A histidine standing on a helix is the landmark of this site. Its ring can stack, donate or accept a hydrogen bond, and sometimes carry charge, so it can answer a neighbour in several ways. Around it lie a leucine, two glutamates and a lysine on helices, with a strand carrying an arginine nearby. The target is a bacterial transketolase C-terminal domain-containing protein, and the sequence shown may be one domain of it. Every structure and every verdict on binding here is computed, not measured in a laboratory.

Target sequence: MLGKANTLREGDDITLVSCGELGHHTLEAAKLLKEKGISAQVLDMATLKPFDEEAIIKAAKKTKAIITIEEHSVNGGLGATVSQIVCANHPVFVTTIGLPDQYLVTGNSLELFAHYGLDARGIAASAQELLNRISRSSS

The binder is a helical miniprotein of 93 residues.

Starting binder, the first parent sequence: SEEAEREFERKKRRFFRAYRELARFIRRIVVEGDLEAYSEEELRRLEAALLRAYSEAKSAAMAAGDPEMARLIDVLRARAMKESRELRRLMNR

Co-folded model of the target and the binder:
Amino acid sequence: MLGKANTLREGDDITLVSCGELGHHTLEAAKLLKEKGISAQVLDMATLKPFDEEAIIKAAKKTKAIITIEEHSVNGGLGATVSQIVCANHPVFVTTIGLPDQYLVTGNSLELFAHYGLDARGIAASAQELLNRISRSSS
Amino acid sequence: SEEAEREFERKKRRFFRAYRELARFIRRIVVEGDLEAYSEEELRRLEAALLRAYSEAKSAAMAAGDPEMARLIDVLRARAMKESRELRRLMNR
Repeated sequence: MLGKANTLREGDDITLVSCGELGHHTLEAAKLLKEKGISAQVLDMATLKPFDEEAIIKAAKKTKAIITIEEHSVNGGLGATVSQIVCANHPVFVTTIGLPDQYLVTGNSLELFAHYGLDARGIAASAQELLNRISRSSS
Repeated sequence: SEEAEREFERKKRRFFRAYRELARFIRRIVVEGDLEAYSEEELRRLEAALLRAYSEAKSAAMAAGDPEMARLIDVLRARAMKESRELRRLMNR
């Protein structure tokens, strides 16, 4: 469907949002989280323009937190767009994982992804950490 | 099987590499404005590489029993081909 998000995996504890090939790492992170008893919903955002706002609002109502995963963005990145929609419609905690706004001459590698937490282990760790923080603050 | 898992990993990585290369080419022209980098020949080469890698990765994902990955592979192939057609249309104006 044009402009509509793709739900790659259902889950109830946290939503992981990515675009493009990062969906591969996001799906693997969801599998790691399942091993820890955490049910992660995985969304692939088809486009940033137009953006599927309904999918994000639905996710915010379904899970208590959202993590966005992006390689980098020059203008209005995935994390910024999701945060704006969530804050305006149904506030939940949103954490953004991404590369800094530095351009790399050599391009990206798995070592760079691991360093900034964009690989499956890094995404899963960030999700676990966010959920732990939410549990502590709601008691 | 173990053989199917190793084949799946190799074919999966090849697909995502091909996807990234085509996406970077499109971004270089559309987002970064490097219009002189556009080549119909290069675009066709990148498209062909993606479609070949897609076939093998899709087959391997089904054989490995990973429907979530198979769906992602389908989604990305369709998206990349749509964006490629749009780039070609834009550059032929």

The landmark is the target's His24, with Leu27, Glu28 and Glu21 close by. The binder meets them with two helices. From its first helix, Lys12 pairs with Glu28, Phe16 covers Glu21 and His24, and Arg20 pairs with Glu21. From its third helix, Met69 and Leu72 lie over His24 and Leu27, while Glu68 pairs with Arg9. Farther along, Val75 meets Asn6, Leu76 meets Gly20, and Arg79 pairs with Asp44. Each round below tests mutations on the parent sequence, which is replaced only when a variant is predicted to do better.

## Round 1: positions 27 and 68

This round puts tryptophan in place of Arg27 and arginine in place of Glu68. Arg27, on the first helix, only grazes the target's His72. Glu68, at the start of the third helix, forms a salt bridge with the target's Arg9 and also touches Leu27.

Set against the parent sequence, the pair is predicted to underperform it by a wide margin, so the parent stays. The model finds no dependable placement for this variant, and no new contacts can be read. A likely contributor is charge: Arg68 would bring a second positive group towards Arg9. The tryptophan's share is unknown.

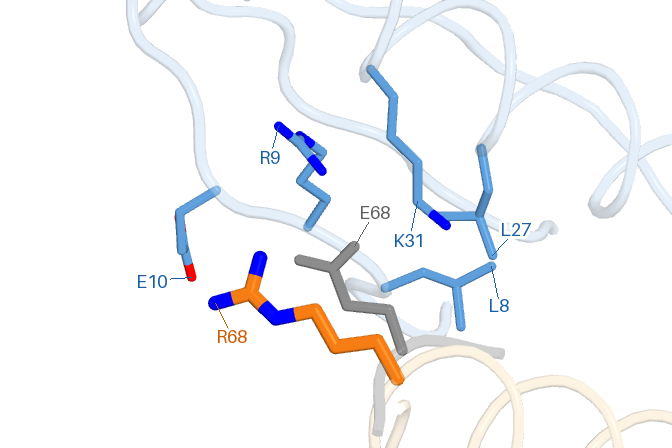
Arginine in place of Glu68, laid onto the earlier pose near the target's Arg9 and Leu27, with the old side chain gray, the new one orange and target residues blue. These views use one predicted model apiece and draw its polar contacts as dashes; the description keeps to bonds found in a majority of the models.

## Round 2: positions 12 and 68

Glutamate takes the place of Lys12, and aspartate the place of Glu68. Lys12, on the first helix, forms a salt bridge with the target's Glu28. Glu68 holds Arg9 and touches Leu27, as before.

The binder bearing both mutations is predicted to outperform the parent sequence, and it becomes the new parent. Asp68 keeps the salt bridge with Arg9 and the contact with Leu27, so the shorter acid still suits this spot. Glu12 has no steady partner. The contacts therefore show a loss at position 12 and little change at 68, and do not explain the gain.

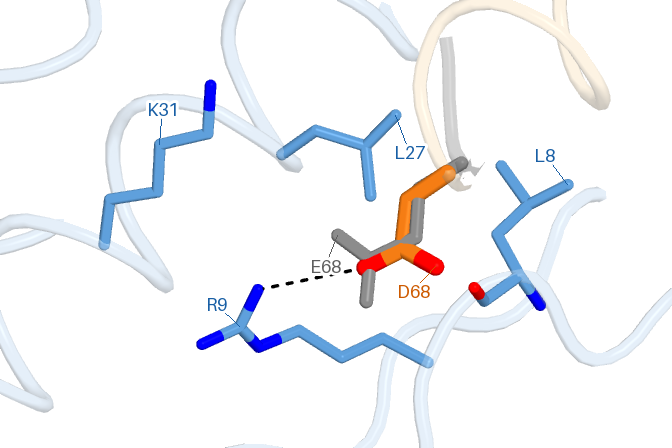
Aspartate in place of Glu68, shown with the target's Arg9 and Leu27.

## Round 3: positions 19 and 76

Histidine replaces Tyr19 and glutamine replaces Leu76. Tyr19, on the first helix, lies against the target's Gly20 and Glu21. Leu76, on the third helix, also rests on Gly20.

Together, these mutations are expected to weaken the complex with the target severely, and the parent sequence is kept. The predicted pose is too uncertain to assign new contacts. One plausible reason is that glutamine brings a polar amide to a place where leucine offered a purely greasy surface, but the histidine changes at the same time and the two effects cannot be separated.

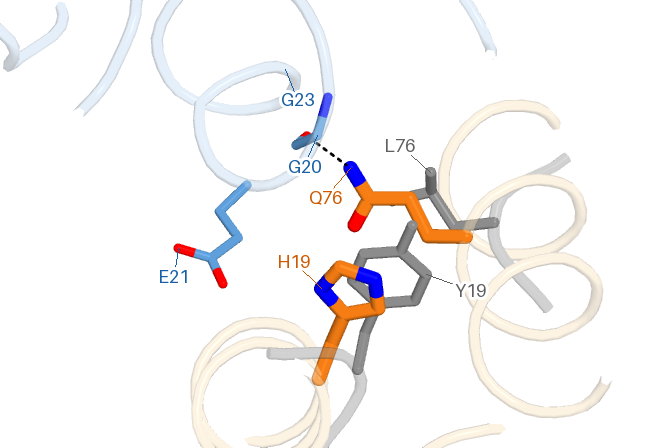
Glutamine in place of Leu76 and histidine in place of Tyr19, near the target's Gly20 and Glu21.

## Round 4: positions 69 and 82

Here histidine stands in place of Met69 and glutamate in place of Lys82, both on the third helix. Met69 covers the target's His24, Leu27 and Glu28. Lys82, near the far end of the helix, makes only a marginal contact with Leu2.

After these mutations, the binder is predicted to show a gain in affinity over the parent sequence, and it is carried forward. His69 keeps all three of the methionine's neighbours and adds hydrogen bonds to His24 and Glu28. Glu82 hydrogen-bonds to the backbone of Leu2, Glu83 now touches Leu2, and Glu12 gains contact and a hydrogen bond with His24. The added polar links probably help, though nothing here isolates either mutation.

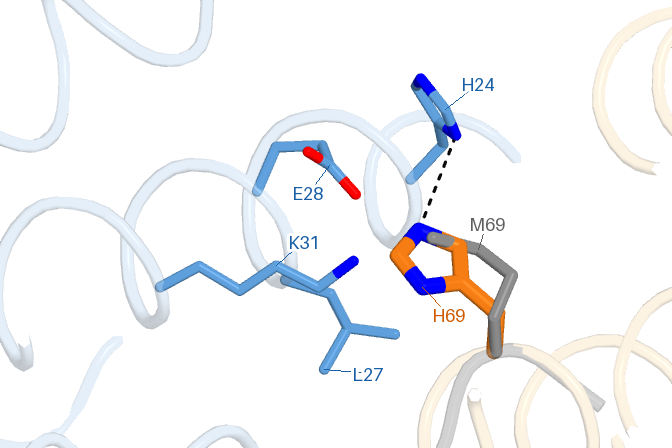
Histidine in place of Met69, beside the target's His24, Leu27 and Glu28.

## Round 5: positions 75 and 79

Threonine replaces Val75 and histidine replaces Arg79. Val75 sits on the third helix against the target's Asn6. One turn on, Arg79 forms a salt bridge with Asp44 and lies against Ala46.

The pair is predicted to fall far short of the parent sequence, which remains in place. Thr75 touches Asn6 and Asp44, but His79 makes only faint contact with Leu2 and Ala46. Losing the salt bridge to Asp44 is the likeliest cause, since histidine is shorter and often uncharged. Threonine's part remains open.

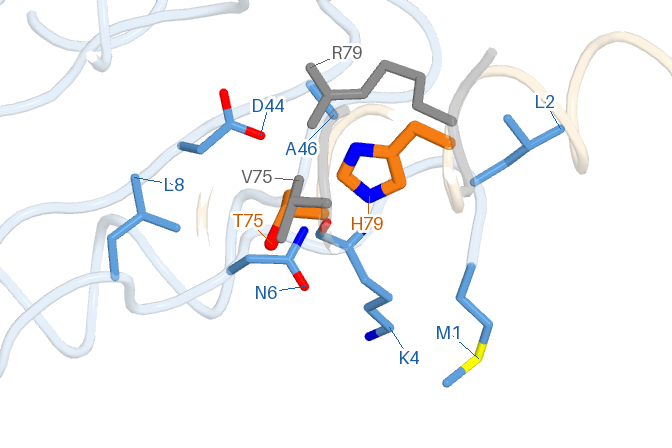
Histidine in place of Arg79 and threonine in place of Val75, near the target's Asn6, Asp44 and Ala46.

## Round 6: positions 69 and 72

Tryptophan goes in place of His69 and histidine in place of Leu72. His69 hydrogen-bonds to the target's His24 and Glu28 and covers Leu27. Leu72, at the centre of the third helix's contact face, touches Leu8, Gly23, His24 and Leu27.

The binder bearing these mutations is predicted to perform far worse than the parent sequence, which is retained. The whole pose shifts. Trp69 touches His24 and Glu28 without hydrogen bonds, while His72 bonds to the backbone of Gly20 and loses Leu8. Arg20 and Arg71 also lose contacts with Glu21 and Leu8. Perhaps the bulky tryptophan and the polar histidine both fit this tight centre poorly.

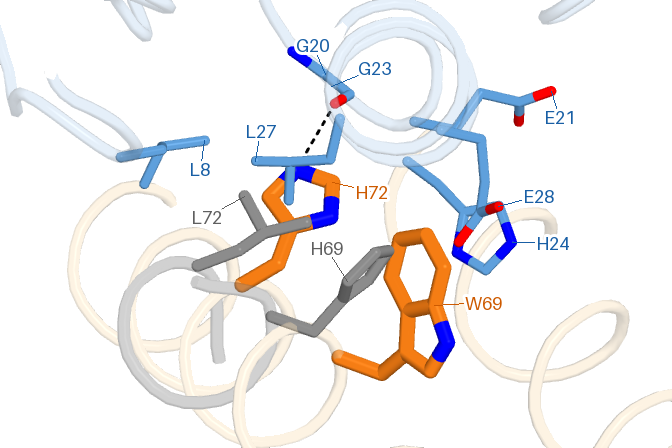
Tryptophan in place of His69 and histidine in place of Leu72, around the target's Leu8, His24 and Leu27.

## Round 7: positions 16 and 68

Aspartate replaces Phe16, and glutamate replaces Asp68. Phe16, on the first helix, spreads over the target's Glu21 and His24. Asp68 forms a salt bridge with Arg9 and touches Leu27.

These two mutations are expected to weaken the complex greatly, so the parent sequence stands. Glu68 reproduces every contact of Asp68. Asp16 still touches Glu21 but no longer reaches His24. The loss of a broad aromatic surface is the more likely culprit, although the two mutations were not tested apart.

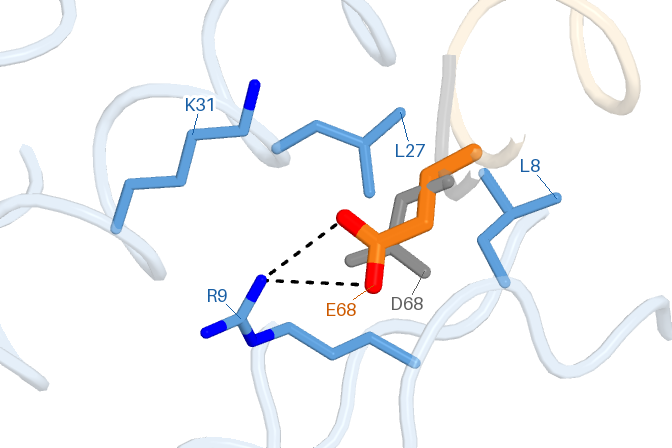
Glutamate in place of Asp68, shown with the target's Arg9 and Leu27.

## Round 8: positions 71 and 72

Tryptophan is placed at Arg71 and tyrosine at Leu72, neighbours on the third helix. Arg71 lies against the target's Leu8 and hydrogen-bonds to its backbone. Leu72 fills the space among Leu8, Gly23, His24 and Leu27.

After this double mutation, the binder is predicted to show a large loss in affinity relative to the parent sequence, which is kept. No trustworthy pose emerges. Size offers a reasonable inference: two large aromatic side chains enter side by side where a flexible arginine and a compact leucine had fitted. Which one matters more is unclear.

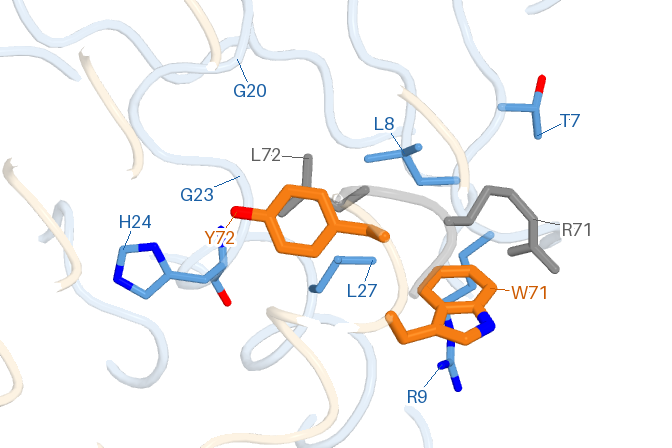
Tyrosine in place of Leu72 and tryptophan in place of Arg71, near the target's Leu8, Gly23, His24 and Leu27.

## Round 9: positions 5 and 76

Methionine replaces Glu5, and valine replaces Leu76. Glu5, near the start of the first helix, has no steady contact with the target. Leu76 rests on Gly20.

Measured against the parent sequence, this variant is predicted to underperform, and the parent is unchanged. Met5 still touches nothing steadily, and Val76 still meets Gly20. Elsewhere, Phe16 loses His24, and Glu82 and Glu83 lose Leu2. Valine's smaller side chain may fill the space less well, but the contact at position 76 itself looks much the same.

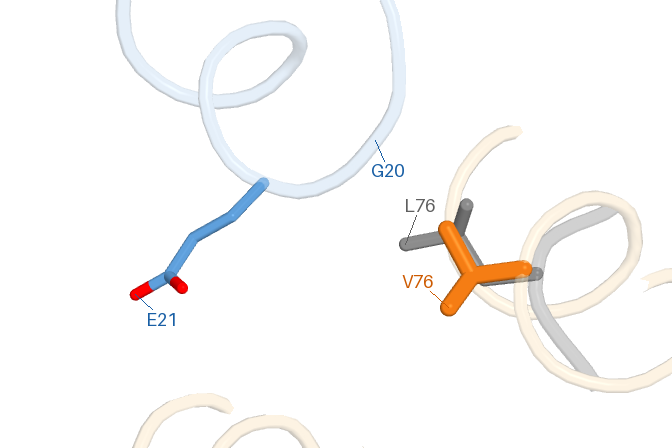
Valine in place of Leu76, next to the target's Gly20 and Glu21.

## Round 10: positions 20 and 66

Alanine stands in for Arg20 and asparagine for Asp66. Arg20, on the first helix, forms a salt bridge with the target's Glu21. Asp66, in the loop before the third helix, pairs with Lys31 but also lies near the like-charged Glu28.

The binder bearing both mutations is predicted to underperform the parent sequence, so the latter continues. Ala20 has no steady partner. Asn66 hydrogen-bonds to Lys31 and escapes the repulsion from Glu28, but gives up the salt bridge. The missing charge pairs probably account for the loss, in proportions that cannot be told.

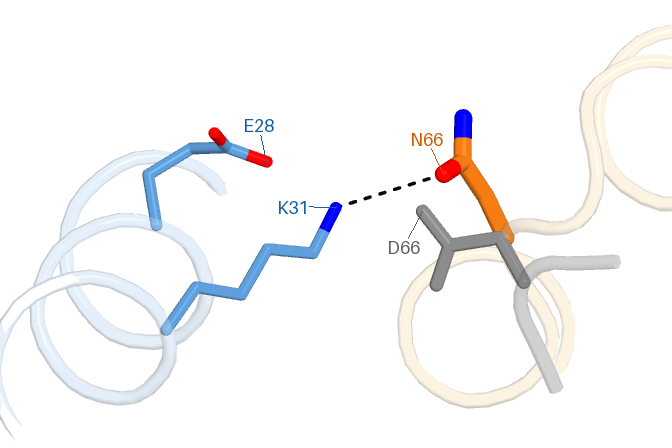
Asparagine in place of Asp66, between the target's Glu28 and Lys31.

## Round 11: positions 71 and 76

Lysine replaces Arg71 and isoleucine replaces Leu76. Arg71 touches the target's Leu8 and hydrogen-bonds to its backbone. Leu76 lies against Gly20.

The two mutations are expected to leave the complex about as strong as before, and the parent sequence is not replaced. Lys71 still touches Leu8 and now hydrogen-bonds to the backbone of Thr7. Ile76 keeps Gly20. Both exchanges conserve character, positive for positive and greasy for greasy, which plausibly explains the parity.

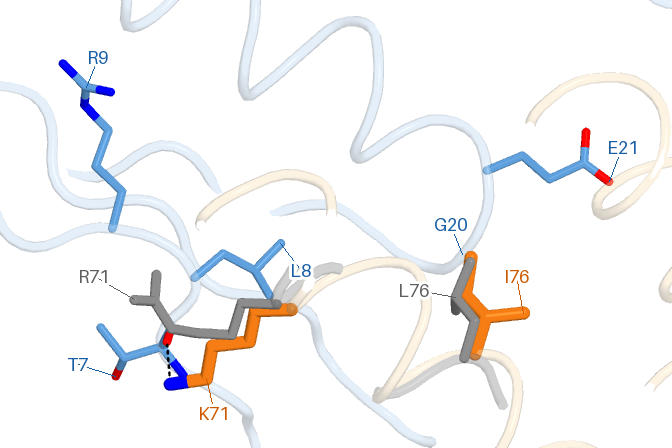
Lysine in place of Arg71 and isoleucine in place of Leu76, near the target's Thr7, Leu8 and Gly20.

## Round 12: positions 12 and 69

Lysine takes the place of Glu12 and methionine the place of His69. Glu12 touches and hydrogen-bonds to the target's His24. His69 bonds to His24 and Glu28 and covers Leu27.

After these mutations, the binder is predicted to show a loss in affinity relative to the parent sequence, which is retained. Lys12 forms a salt bridge with Glu28, while Met69 touches only His24 and Leu27. The new salt bridge evidently does not compensate in the prediction. Losing the hydrogen bonds around His24 is a plausible reason.

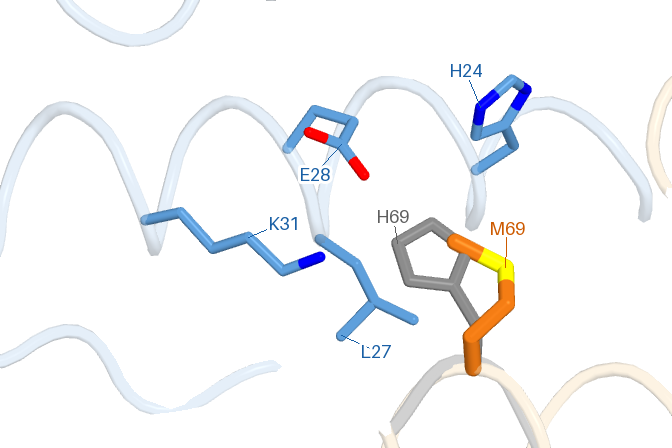
Methionine in place of His69, beside the target's His24, Leu27 and Glu28.

## Round 13: positions 16 and 79

Lysine replaces Phe16 and tryptophan replaces Arg79. Phe16 covers the target's Glu21 and His24. Arg79 pairs with Asp44 and lies against Ala46.

This combination is predicted to underperform the parent sequence by a wide margin, and the parent remains. The model cannot place the binder with any assurance. Lys16 removes an aromatic surface and Trp79 removes a positive charge that had a partner in Asp44. Either loss could plausibly be damaging.

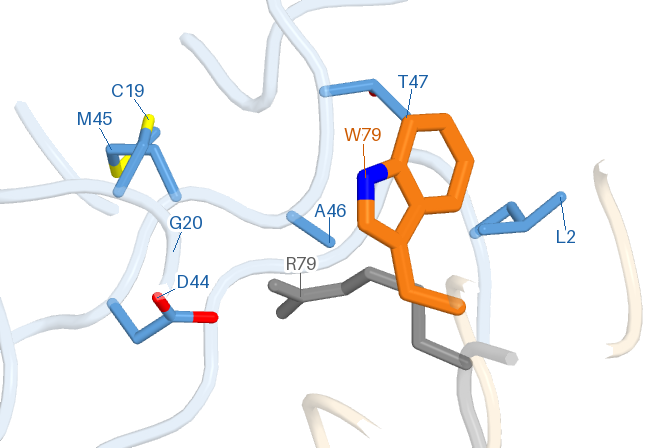
Tryptophan in place of Arg79, near the target's Asp44 and Ala46.

## Round 14: positions 12 and 75

Lysine is introduced at Glu12 and glutamate at Val75. Glu12 hydrogen-bonds to the target's His24 and rests against it. Val75 touches Asn6.

The binder bearing these mutations is predicted to perform far worse than the parent sequence, which is kept. Lys12 touches His24 without a hydrogen bond. Glu75 still meets Asn6 but sits close to Asp44, a like charge. That repulsion is a likely contributor, alongside weaker polar contacts elsewhere: His69 loses its bond to Glu28, and Glu82 loses Leu2.

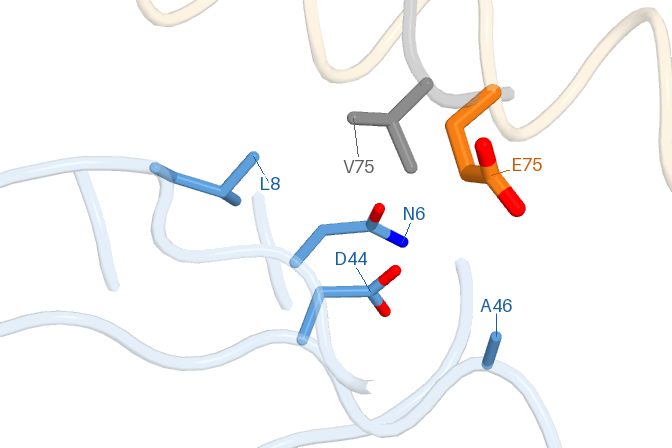
Glutamate in place of Val75, near the target's Asn6 and Asp44.

## Round 15: positions 82 and 83

Methionine replaces Glu82 and alanine replaces Glu83, at the far end of the third helix. Glu82 hydrogen-bonds to the backbone of the target's Leu2 and touches its side chain. Glu83 also touches Leu2.

These mutations are expected to weaken the complex, and the parent sequence stays. Neither Met82 nor Ala83 keeps a steady contact, so this edge of the interface empties. Losing those contacts may explain the result, though the pair does not show which glutamate counts.

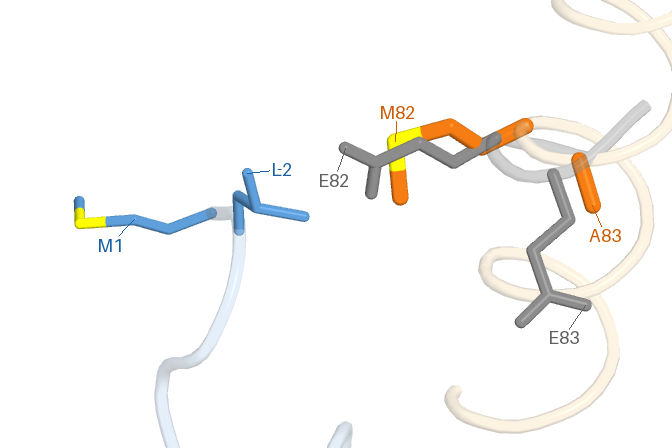
Methionine in place of Glu82 and alanine in place of Glu83, near the target's Leu2.

## Round 16: positions 12 and 19

Leucine replaces Glu12 and asparagine replaces Tyr19, both on the first helix. Glu12 touches and hydrogen-bonds to the target's His24. Tyr19 now makes only slight contact with Glu21.

After this change, the binder is predicted to show a gain in affinity over the parent sequence, and it becomes the new parent. Leu12 still covers His24, without the hydrogen bond, and Asn19 touches Glu21 as lightly as tyrosine did. His69 loses its bond to Glu28, and the contacts of Glu82 and Glu83 with Leu2 thin out. A greasy side chain against the histidine ring, with no charge to strip of water, may be the benefit, but the contact list alone does not show it.

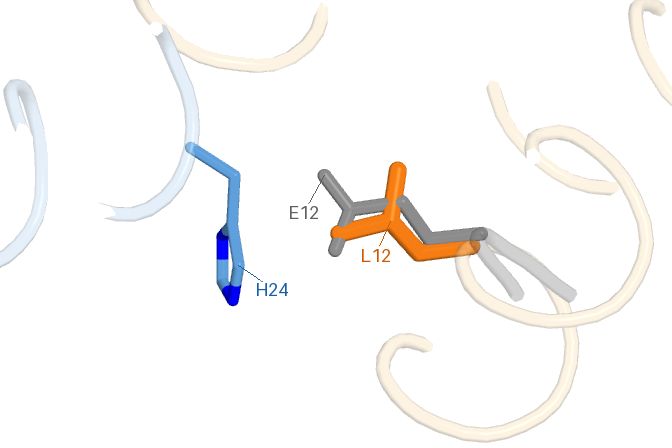
Leucine in place of Glu12, beside the target's His24.

## Round 17: positions 20 and 75

Asparagine replaces Arg20 and glutamate replaces Val75. Arg20 forms a salt bridge with the target's Glu21. Val75 touches Asn6.

The pair is predicted to fall far below the parent sequence, which is unchanged. Asn20 hydrogen-bonds to Glu21, and Glu75 does the same with Asn6 while lying near Asp44. New hydrogen bonds therefore do not rescue the variant. The likely costs are the lost charge pair at Glu21 and the repulsion at Asp44.

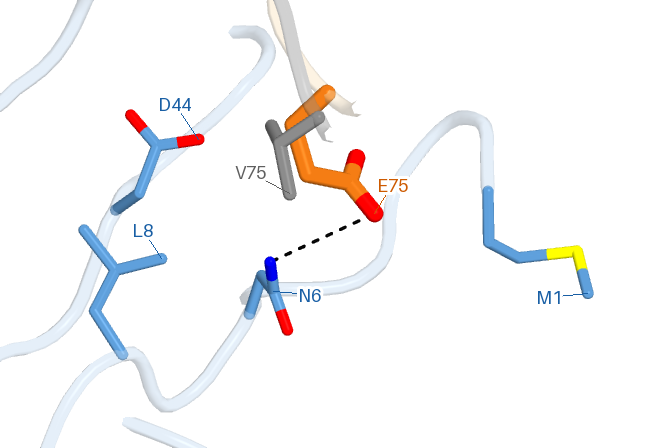
Glutamate in place of Val75, shown with the target's Asn6 and Asp44.

## Round 18: positions 69 and 75

Alanine replaces His69 and glutamate replaces Val75. His69 hydrogen-bonds to the target's His24 and covers Leu27 and Glu28. Val75 touches Asn6.

The binder bearing both mutations is predicted to underperform the parent sequence greatly, so the parent is kept. No reliable pose is found. Alanine is too small to replace the histidine's contacts, and Glu75 would again bring negative charge towards Asp44. Both are plausible causes, not separable here.

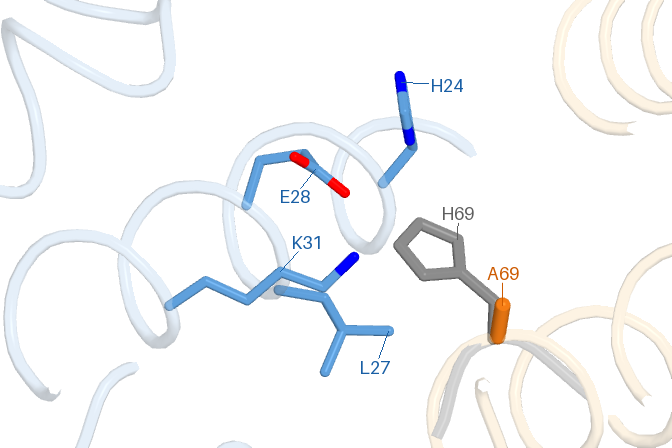
Alanine in place of His69, laid onto the earlier pose near the target's His24, Leu27 and Glu28.

## The best design and what the site wants

The best design is the parent sequence set in round 16. It is predicted to bind far better than the starting binder, from which it differs by Leu12, Asn19, Asp68, His69 and Glu82.

Final binder: SEEAEREFERKLRRFFRANRELARFIRRIVVEGDLEAYSEEELRRLEAALLRAYSEAKSAAMAAGDPDHARLIDVLRARAMEESRELRRLMNR

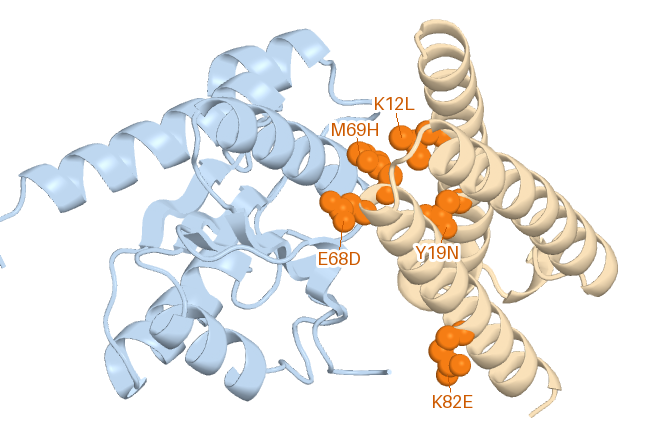
The whole complex, with the target pale blue, the binder pale orange and the side chains that differ from the start as orange spheres.

Around the target's His24, the predictions favor a snug, mostly greasy cover with one well-placed polar group. Leucine serves at position 72, where histidine and tyrosine both appear in much weaker variants. Phenylalanine serves at 16, where neither aspartate nor lysine succeeds. Histidine is favored at 69 over methionine, tryptophan and alanine, and leucine at 12 over glutamate and lysine. Each of these comparisons includes a second mutation, so they are leanings, not proofs.

Around this centre, charge should be matched. An acid at 68 suits the target's Arg9, with aspartate and glutamate making the same contacts, while arginine there coincides with a large loss. Arginine at 20 answers Glu21, and arginine at 79 answers Asp44; no replacement tried at either position holds up. Aspartate at 66 pairs with Lys31 despite lying near Glu28. At 71, lysine appears to serve as well as arginine.

Along the rest of the third helix, the predictions favor valine at 75, facing Asn6, and leucine or isoleucine at 76, facing Gly20. Glutamate at 75 is the clearest thing to avoid: with three different partners, it always accompanies a large predicted loss, probably because Asp44 is near. Glutamine at 76 also looks unwise. Contacts with Leu2 from positions 82 and 83 seem helpful but not essential, since the best design improves even as they thin.